The target, a gliding motility-associated C-terminal domain-containing protein from a Cytophagales bacterium: MTTLNLEQTQIYRVRVTSQYGCQDETQVTVFVQNEIFVPELFSPNQDGINDLLTVLGDGIANIDFRIYDRRGVEVYRATTIDQAQVVGWDGTQQGQDLPIGDYFWSLSGQFLNGDNLQVNGTSSGRIRLIR

The starting antibody Fv, with heavy and light variable domains: VH: QVQLKESGPGLVAPSQSLSITCTVSGFPLARYVFHWVRQPPGKGLEWLGVIMTDGGAFYNSALMSRLSINRDNSKSQVFLKLNSLQTDDTAIYYCARADGDSALYMAYWGQGTLVTVSA VL: DIQMTQSPASLSASVGETVTITCRASENIYKDLAWYQHKQGKSPQLLVYNANNLAEGVPSRFSGSGSGTQFSLKINSLQPEDFGSYYCQHGYRLLSTFGGGTKLEIK

Predicted complex (target, then binder):
């Protein structure tokens, strides 16, 4: 199995030869996908569904992901890819459940290709915590 | 009683840097979010940026390459720095405190300080 | 960036009249909008937050409405002290922009 290590969009030409010597050629474009997403809603009620807020997507080189409550107080911070994408935020601070409502995230860091991280063209957004 | 007061240089030459200090009293600085706003002569209000309780700052995209906002909770002070001044940076500069229940809105304002950028 | 289009740019009205100022956001900002009054020589004053909540000490003749992309500030029964400039402001995504302002002149 061959894994392509792509840092830019590439165009490849593929030539196929049949057992009878006929040849055909086609062109394929392989895109490097640097897309990340932050869910706008999550429900940390311990039902096993949407209990953790994580940053979704591929191609992150480094990340600083913060969540603020409506007062502007930081309630969660992830400074590693594992913290942001695997551990996640369970809607608590210091073991205490936070209230339902709106929270705000901020995101900084870079993709592997050196571009700044962004979600739909922005580095900040809103999260609704429900239960 | 909530009070905010901006202290700035008054007159500054182009290409230099502007530093403004907002000194606050009547409340613990550490619990609140602060905004900076300016008004050029004859023009409307322009939002410059915000600083969160943890020191995280967010800036007007048009100015972010030249702006920094910092805070020192032990001195009850918030700071604005604007580099590479141009004459159109002439304005009244305000600091404003958010409400304790929301970071988004500017509930308490300083008196403002006029900064003139002129050769 | 989210653009705020405020209208009208200027408005003349008599004491006792009712006026409405509008603000349009270039994208959905839910109810993350405030209104400010700014009189010459004074600091701005918060009038309305979260689109329709009056700030402390603001007379009930002021009211805000709207959500999404369309918002209004209404001033019933204008008083002489209501002249000045008015600005809308969004606070969506930890970023902010003011509208262009409305200068209200009392006849």
């Amino acid at each position: 199995m061959t894994t392509l290590n792509l840092e830019q969009t590439q165009i490849y030409r593929v030539r196929v030869t049949s057992q009878y010597g006929c040849q055909d050629e086609t062109q394929v474009t392989v895109f490097v996908q640097n897309e990340i997403f932050v869910p706008e809603l999550f429900s940390p009620n311990q039902d096993g569904i949407n209990d953790l807020l994580t940053v979704l997507g591929d191609g992150i080189a480094n990340i600083d992901f913060r969540i603020y409550d409506r007062r502007g107080v930081e309630v969660y911070r992830a400074t590693t890819i594992d913290q942001a994408q695997v551990v996640g935020w369970d809607g608590t601070q210091q073991g205490q459940d936070l209230p339902i409502g709106d929270y705000f995230w901020s995101l900084s860091g870079q993709f592997l290709n050196g571009d700044n991280l962004q979600v739909n063209g922005t580095s900040s957004g809103r999260i609704r915590l429900i239960r | 009683q909530v009070q905010l007061k901006e202290s700035g240089p008054g007159l500054v030459a182009p290409s230099q840097s502007l530093s403004i200090t907002c000194t606050v009293s009547g409340f613990p600085l550490a619990r609140y979010v602060f905004h900076w706003v300016r008004q050029p002569p004859g023009k409307g209000l322009e939002w410059l940026g915000v600083i969160m309780t943890d020191g995280g700052a967010f800036y007007n995209s048009a100015l972010m390459s030249r702006l920094s906002i910092n805070r020192d909770n032990s001195k009850s002070q918030v700071f604005l720095k604007l580099n590479s001044l141009q004459t159109d940076d002439t304005a009244i500069y305000y600091c404003a405190r958010a409400d304790g229940d929301s970071a988004l809105y500017m509930a308490y304002w300083g008196q403002g300080t006029l900064v003139t950028v002129s050769a | 960036d989210i653009q705020m289009t405020q209208s009208p740019a200027s408005l003349s009205a008599s004491v006792g009249e009712t006026v409405t100022i509008t603000c349009r956001a270039s994208e959905n900002i839910y109810k993350d909008l405030a209104w400010y009054q700014h009189k010459q020589g004074k600091s701005p004053q918060l009038l309305v937050y979260n689109a329709n909540n009056l700030a402390e000490g603001v007379p009930s003749r002021f009211s805000g409405s709207g959500s999404g992309t369309q918002f209004s500030l209404k001033i019933n029964s204008l008083q002489p002290e209501d002249f000045g400039s008015y600005y809308c402001q969004h606070g969506y995504r930890l970023l902010s922009t003011f509208g262009g302002g409305t200068k209200l002149e009392i006849k």

The site spans target strands carrying Arg66, Tyr68, Phe104, Ser106 and Ser124 to Arg126, along with a loop from Arg70 to Glu74. Antibody residues take the prefix H: (heavy) or L: (light) and are numbered sequentially along each chain; unprefixed residues belong to the target. At the outset, CDR-H2 lies against Tyr68 and its neighbors, CDR-H3 meets Arg70, Arg71 and Phe104, and the light chain covers Ser124 to Arg126. All structures and binding outcomes here come from computation, not measurement.

We begin with H:p.Gly56Tyr in CDR-H2, where the glycine only grazes Arg66 and Tyr68. With this mutation, engagement with the target is predicted to be enhanced, and the mutant becomes the current lead. The tyrosine rests against Arg66, Tyr68 and Ser106 and hydrogen-bonds to Ser106. Its ring probably covers strand surface that glycine, lacking a side chain, leaves open.

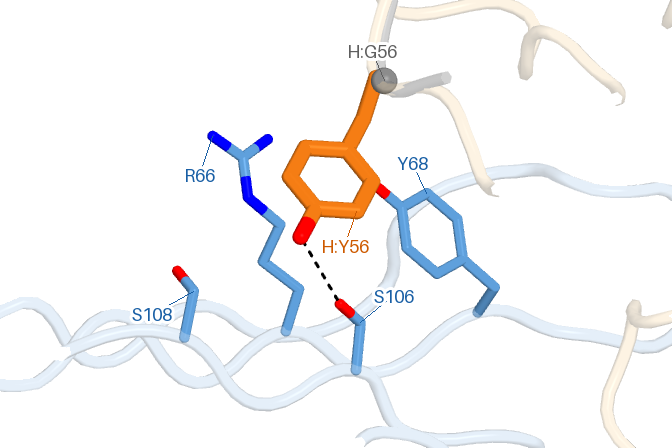
H:p.Gly56Tyr, with the old residue in gray, the new one in orange, and target residues Arg66, Tyr68, Ser106 and Ser108 in blue. In every panel, a dashed line is a polar contact in that particular model; the text follows the consensus of the predictions, so the two can differ.

H:p.Tyr56Ser exchanges that ring, which touches Arg66, Tyr68 and Ser106, for a small polar side chain. The modelled affinity comes out behind that of the current lead, so tyrosine stays. Serine hydrogen-bonds to Arg66 and Tyr68, and the light chain gains contacts, but H:Phe58 comes away from Tyr68. Aromatic coverage seems to be worth more here than these hydrogen bonds.

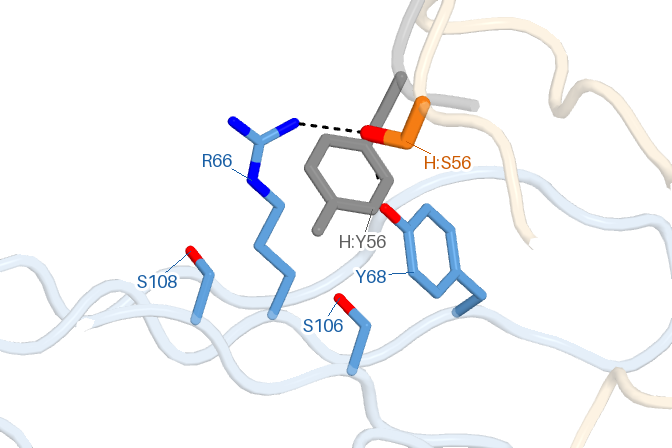
H:p.Tyr56Ser beside target residues Arg66, Tyr68, Ser106 and Ser108.

H:p.Asp101Asn neutralizes a CDR-H3 aspartate that lightly brushes Arg70 and Arg71. The predicted effect on binding is strongly unfavorable, and the mutant is dropped. It cannot be placed reliably on the target, so contacts offer no explanation. The negative charge may attract the two arginines from a distance or help shape CDR-H3.

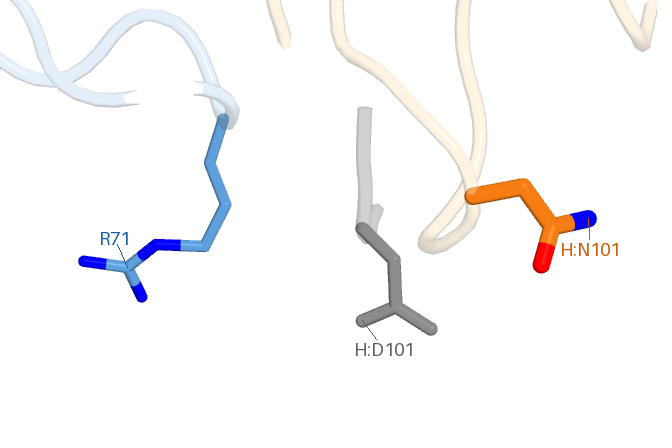
H:p.Asp101Asn, overlaid on the current lead's pose, near target Arg71.

The next mutant combines H:p.Tyr56Ala, H:p.Ser102Gln and H:p.Ala103Pro. The tyrosine contacts Arg66, Tyr68 and Ser106, the serine skims Arg70 and Arg71, and the alanine shares a backbone hydrogen bond with Arg70. Computed recognition of the target is far poorer than in the current lead, which stands. No dependable binding geometry emerges. Alanine removes the ring, while proline restricts the backbone and lacks an amide hydrogen, but the three mutations' effects cannot be separated.

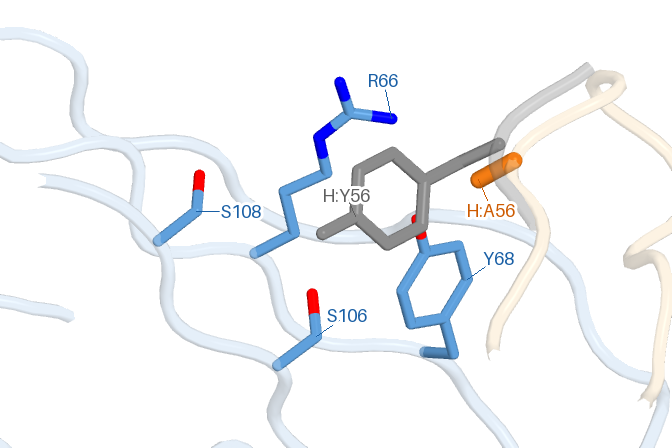
H:p.Tyr56Ala with target residues Arg66, Tyr68, Ser106 and Ser108.

On the light chain, L:p.Asp32Glu, L:p.Leu94Ile and L:p.Leu95His arrive together. In the current lead, L:Asp32 forms a salt bridge with Arg70, L:Leu94 lies against Tyr68 and Phe104, and L:Leu95 just reaches Ser124. If the binder takes on all three, its engagement is expected to be enhanced, making this the current lead.

L:Glu32 now leans on Arg126 and forms a salt bridge with it, despite the nearby negative charge of Asp102. L:Ile94 contacts Phe104 and Ser124, and L:His95 hydrogen-bonds to Ser124. The backbones of L:Gly91 and L:Tyr92 also bond to Arg126, although H:Tyr56 loses Ser106 and H:Asp54 loses its packing against Tyr68. A closer fit around Ser124 and Arg126 plausibly explains the gain, which belongs to the set as a whole.

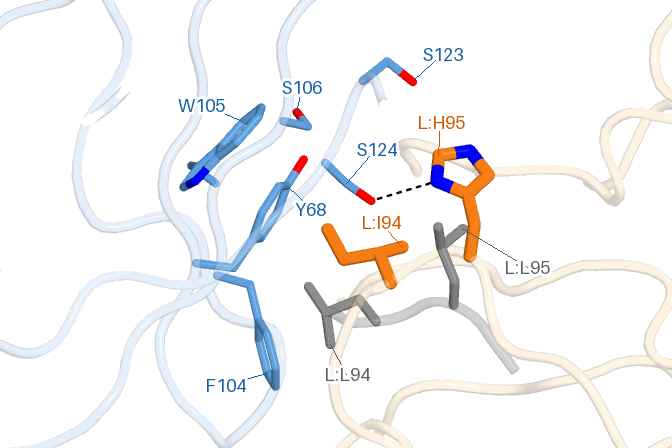
L:p.Leu94Ile and L:p.Leu95His among target residues including Tyr68, Phe104 and Ser124.

H:p.Thr53Val is paired with H:p.Ser102Gln. The threonine hydrogen-bonds to the Gly72 backbone through both its own backbone and its side chain, while the serine has only marginal contact with Arg70. In predicted affinity this mutant comes out ahead, and it becomes the current lead. Valine, similar in shape to threonine but nonpolar, keeps the backbone bond and settles against Gly72 and Val73. H:Gln102 remains marginal. The added packing is a reasonable explanation, though neither mutation is tested alone.

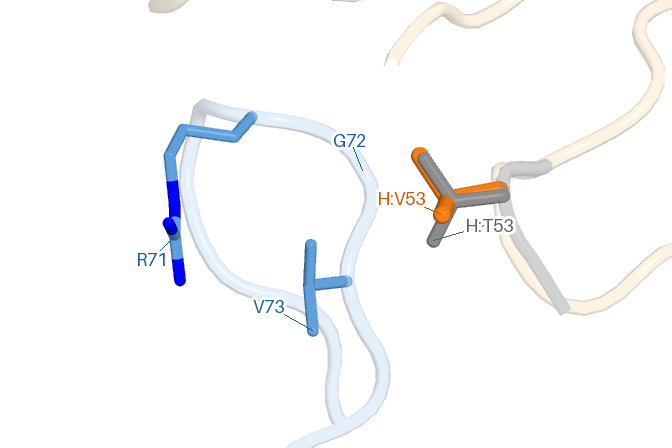
H:p.Thr53Val beside target loop residues Arg71, Gly72 and Val73.

Two glycines change in H:p.Gly100Asn with L:p.Gly91Leu. The first grazes Arg70 and Arg71, and the second bonds to Arg126 through its backbone. For target binding, the pair is computed to be strongly unfavorable and is set aside. H:Asn100 hardly meets Arg71, L:Leu91 keeps the backbone bond, and H:Met52 loses contact with Gly72. These modest shifts do not explain so large a decline; one of the loops may need glycine's small size or flexibility.

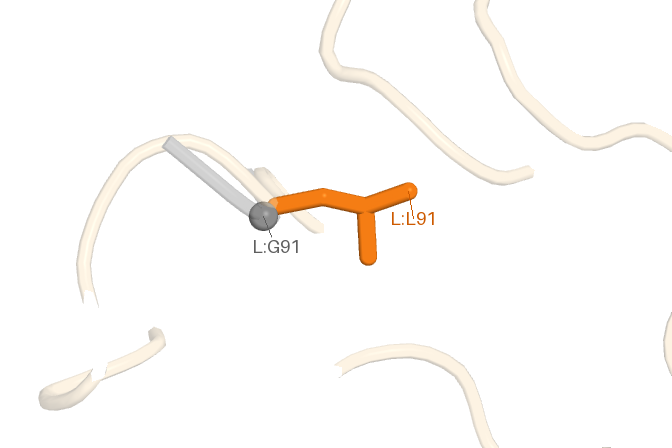
L:p.Gly91Leu, with no target residue close enough to draw.

Next come H:p.Asp54Leu and H:p.Ala103Ser. The aspartate sits near the similarly charged Glu74, while the alanine bonds to the Arg70 backbone and rests on Arg71. Modelled recognition is far poorer than in the current lead, so neither is kept. Leucine scarcely touches Glu74, and serine retains alanine's contacts while adding a hydrogen bond to the Arg70 backbone. Removing a repulsion and adding a bond both look helpful, so the contacts leave this outcome unexplained.

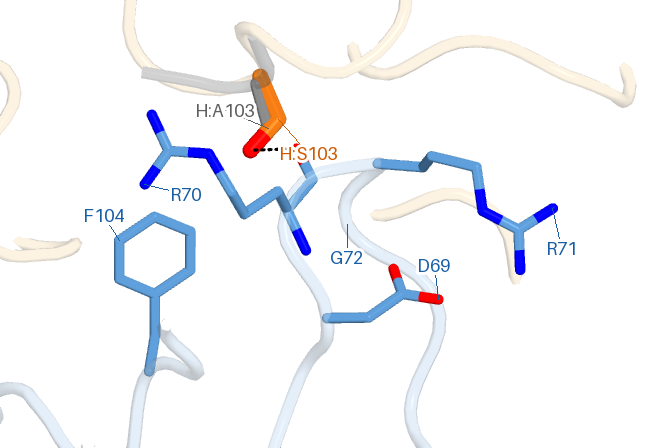
H:p.Ala103Ser with target residues Asp69 to Gly72 and Phe104.

H:p.Gly100Leu alters only the glycine at the fringe of Arg70 and Arg71. With this mutation, engagement is predicted to be roughly preserved, and the current lead is retained. Leucine finds no lasting target contact, though L:Arg93 gains a hydrogen bond to Thr122. This position apparently has room for a side chain, which shifts suspicion in the earlier glycine pair toward L:p.Gly91Leu.

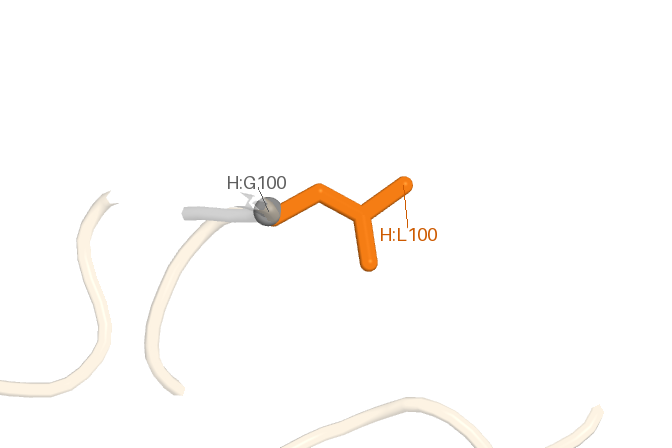
H:p.Gly100Leu, with no target residue within drawing range.

H:p.Val33Glu, H:p.Tyr56Arg and H:p.Phe58Asp introduce charges where valine meets Gly72, tyrosine meets Arg66, and phenylalanine meets Tyr68 and Ser106. The computed affinity falls far behind that of the current lead, and the mutant is discarded. Its position on the target is uncertain. Burying charges at packing sites is probably costly, and H:Arg56 could repel Arg66, but no single mutation can be blamed.

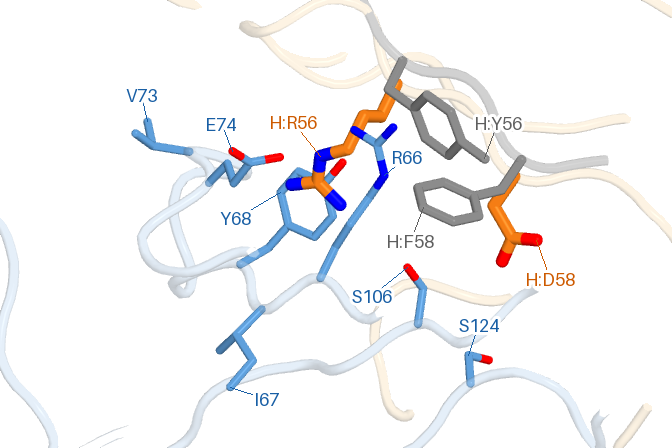
H:p.Tyr56Arg and H:p.Phe58Asp, overlaid on the current lead's pose, near target residues including Arg66, Tyr68 and Ser106.

L:p.Tyr30Lys replaces a CDR-L1 tyrosine that brushes Glu40. The prediction is essentially no effect on binding, and the current lead stays. Lysine makes no stable target contact, while L:Arg93 again bonds to Thr122. A flexible lysine at the rim may simply remain in water, even with an opposite charge nearby.

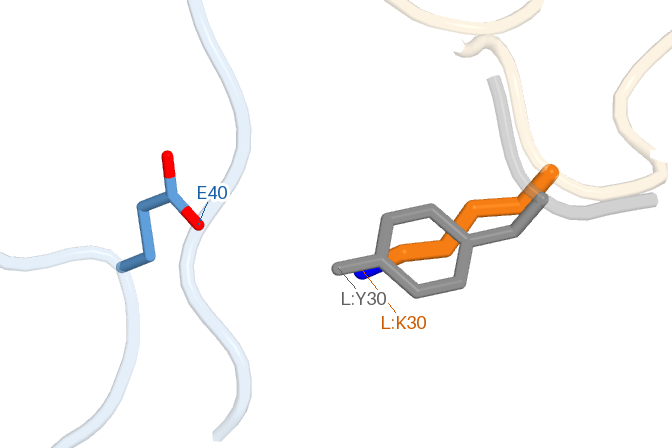
L:p.Tyr30Lys near target Glu40.

H:p.Phe58Gln comes with the reversion H:p.Gln102Ser. The phenylalanine lies against Tyr68 and Ser106, and H:Gln102 only skims Arg70. Predicted recognition is poorer than in the current lead, so both are left behind. H:Gln58 hydrogen-bonds to Ser106 without the ring's packing, and H:Ser102 stays peripheral. H:Asp54 and H:Tyr56 regain contact with Tyr68, but H:Met52 leaves Gly72. Loss of the ring is a likely cause, although the reversion may contribute.

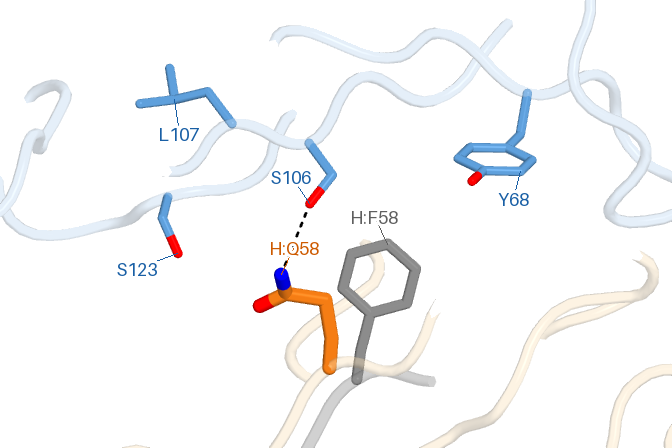
H:p.Phe58Gln with target residues Tyr68, Ser106, Leu107 and Ser123.

H:p.Gly100Arg and L:p.Tyr92Leu change the glycine bordering Arg70 and Arg71 and a tyrosine that holds Arg126 by packing and a backbone hydrogen bond. If the binder takes on both, engagement is expected to be about preserved, and the current lead remains. H:Arg100 only grazes the arginines, and L:Leu92 still rests on Arg126. The backbone bonds from L:91 and L:92 disappear, but L:Tyr30 engages Glu40 and Arg126, and L:Arg93 bonds to Thr122, perhaps compensating.

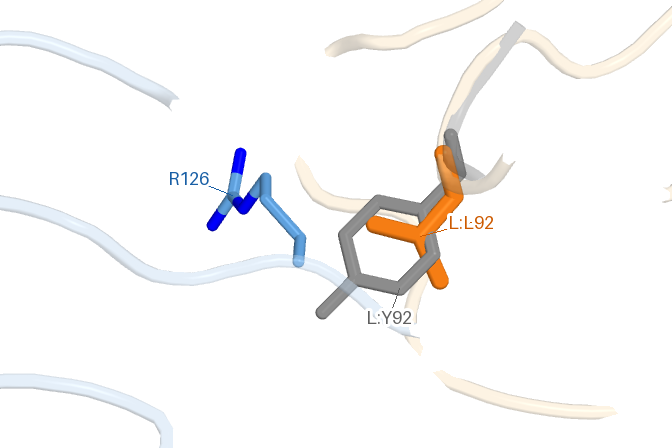
L:p.Tyr92Leu beside target Arg126.

H:p.Asp101Gly and L:p.Tyr92Lys replace the aspartate at the edge of Arg70 and Arg71 and the same tyrosine on Arg126. Set against the current lead, the modelled affinity comes out far behind, and the pair is dropped. No trustworthy complex is obtained. The result echoes the earlier loss of charge at H:Asp101, though lysine might also repel Arg126.

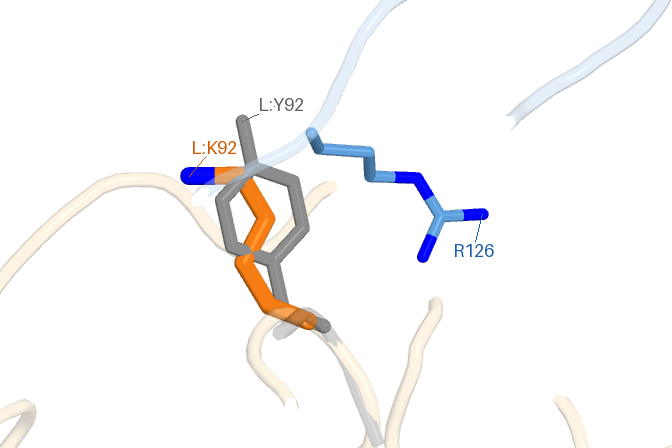
L:p.Tyr92Lys, overlaid on the current lead's pose, beside target Arg126.

L:p.Gly91Arg changes the glycine whose backbone bonds to Arg126. Its predicted effect on binding is strongly unfavorable, so glycine stays. The bond is lost, and the new positive charge sits close to Arg126. H:Val33 also parts from Gly72, and L:Arg93 from Gly125. Repulsion probably contributes, but crowding or an altered loop shape would fit both arginine and leucine at this position.

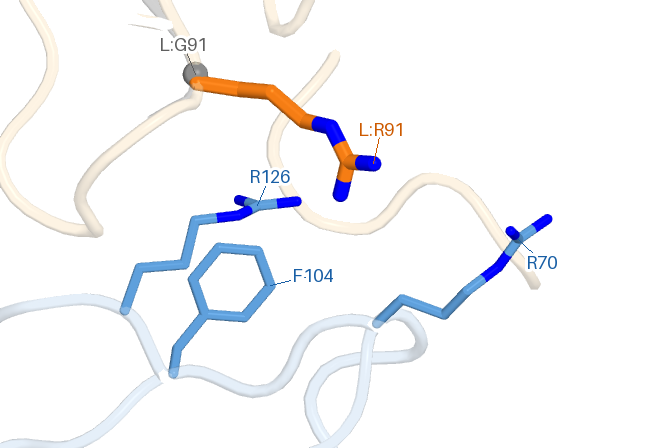
L:p.Gly91Arg with target residues Arg70, Phe104 and Arg126.

The best design overall carries H:p.Thr53Val, H:p.Gly56Tyr, H:p.Ser102Gln, L:p.Asp32Glu, L:p.Leu94Ile and L:p.Leu95His. It is predicted to bind far better than the starting antibody, with a confidently modelled interface.

Its sequence: VH: QVQLKESGPGLVAPSQSLSITCTVSGFPLARYVFHWVRQPPGKGLEWLGVIMVDGYAFYNSALMSRLSINRDNSKSQVFLKLNSLQTDDTAIYYCARADGDQALYMAYWGQGTLVTVSA VL: DIQMTQSPASLSASVGETVTITCRASENIYKELAWYQHKQGKSPQLLVYNANNLAEGVPSRFSGSGSGTQFSLKINSLQPEDFGSYYCQHGYRIHSTFGGGTKLEIK

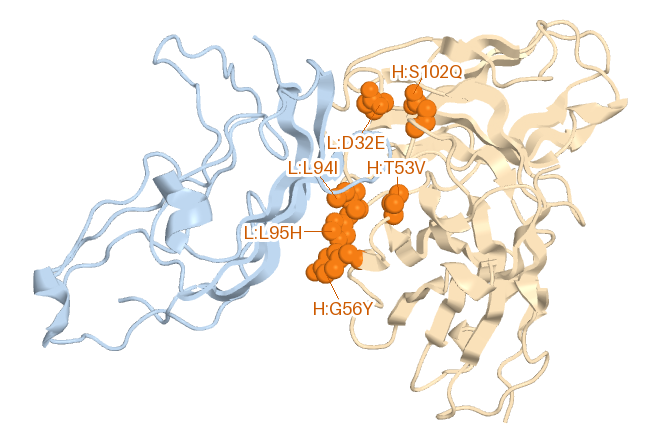
The final complex, with the target in pale blue, the binder in pale orange, and side chains that differ from the start as orange spheres.

For this target, the predictions favor aromatic side chains at H:56 and H:58 over Arg66, Tyr68 and Ser106, and nonpolar ones at H:33, H:52 and H:53 around Gly72. In CDR-H3, they favor keeping H:Asp101 despite its slight contact, along with H:Ala103 against the arginine loop and H:Leu104 on Phe104. In the light chain, the favored combination puts L:Glu32 on Arg126, L:Ile94 on Phe104 and a hydrogen-bonding L:His95 at Ser124, with glycine at L:91 and an uncharged packing residue at L:92.

H:100 and L:30 appear to tolerate change without predicted gain. The predictions argue against bulk at L:91, positive charge beside Arg126, neutralizing H:101, and trading the CDR-H2 rings for small, polar or charged side chains.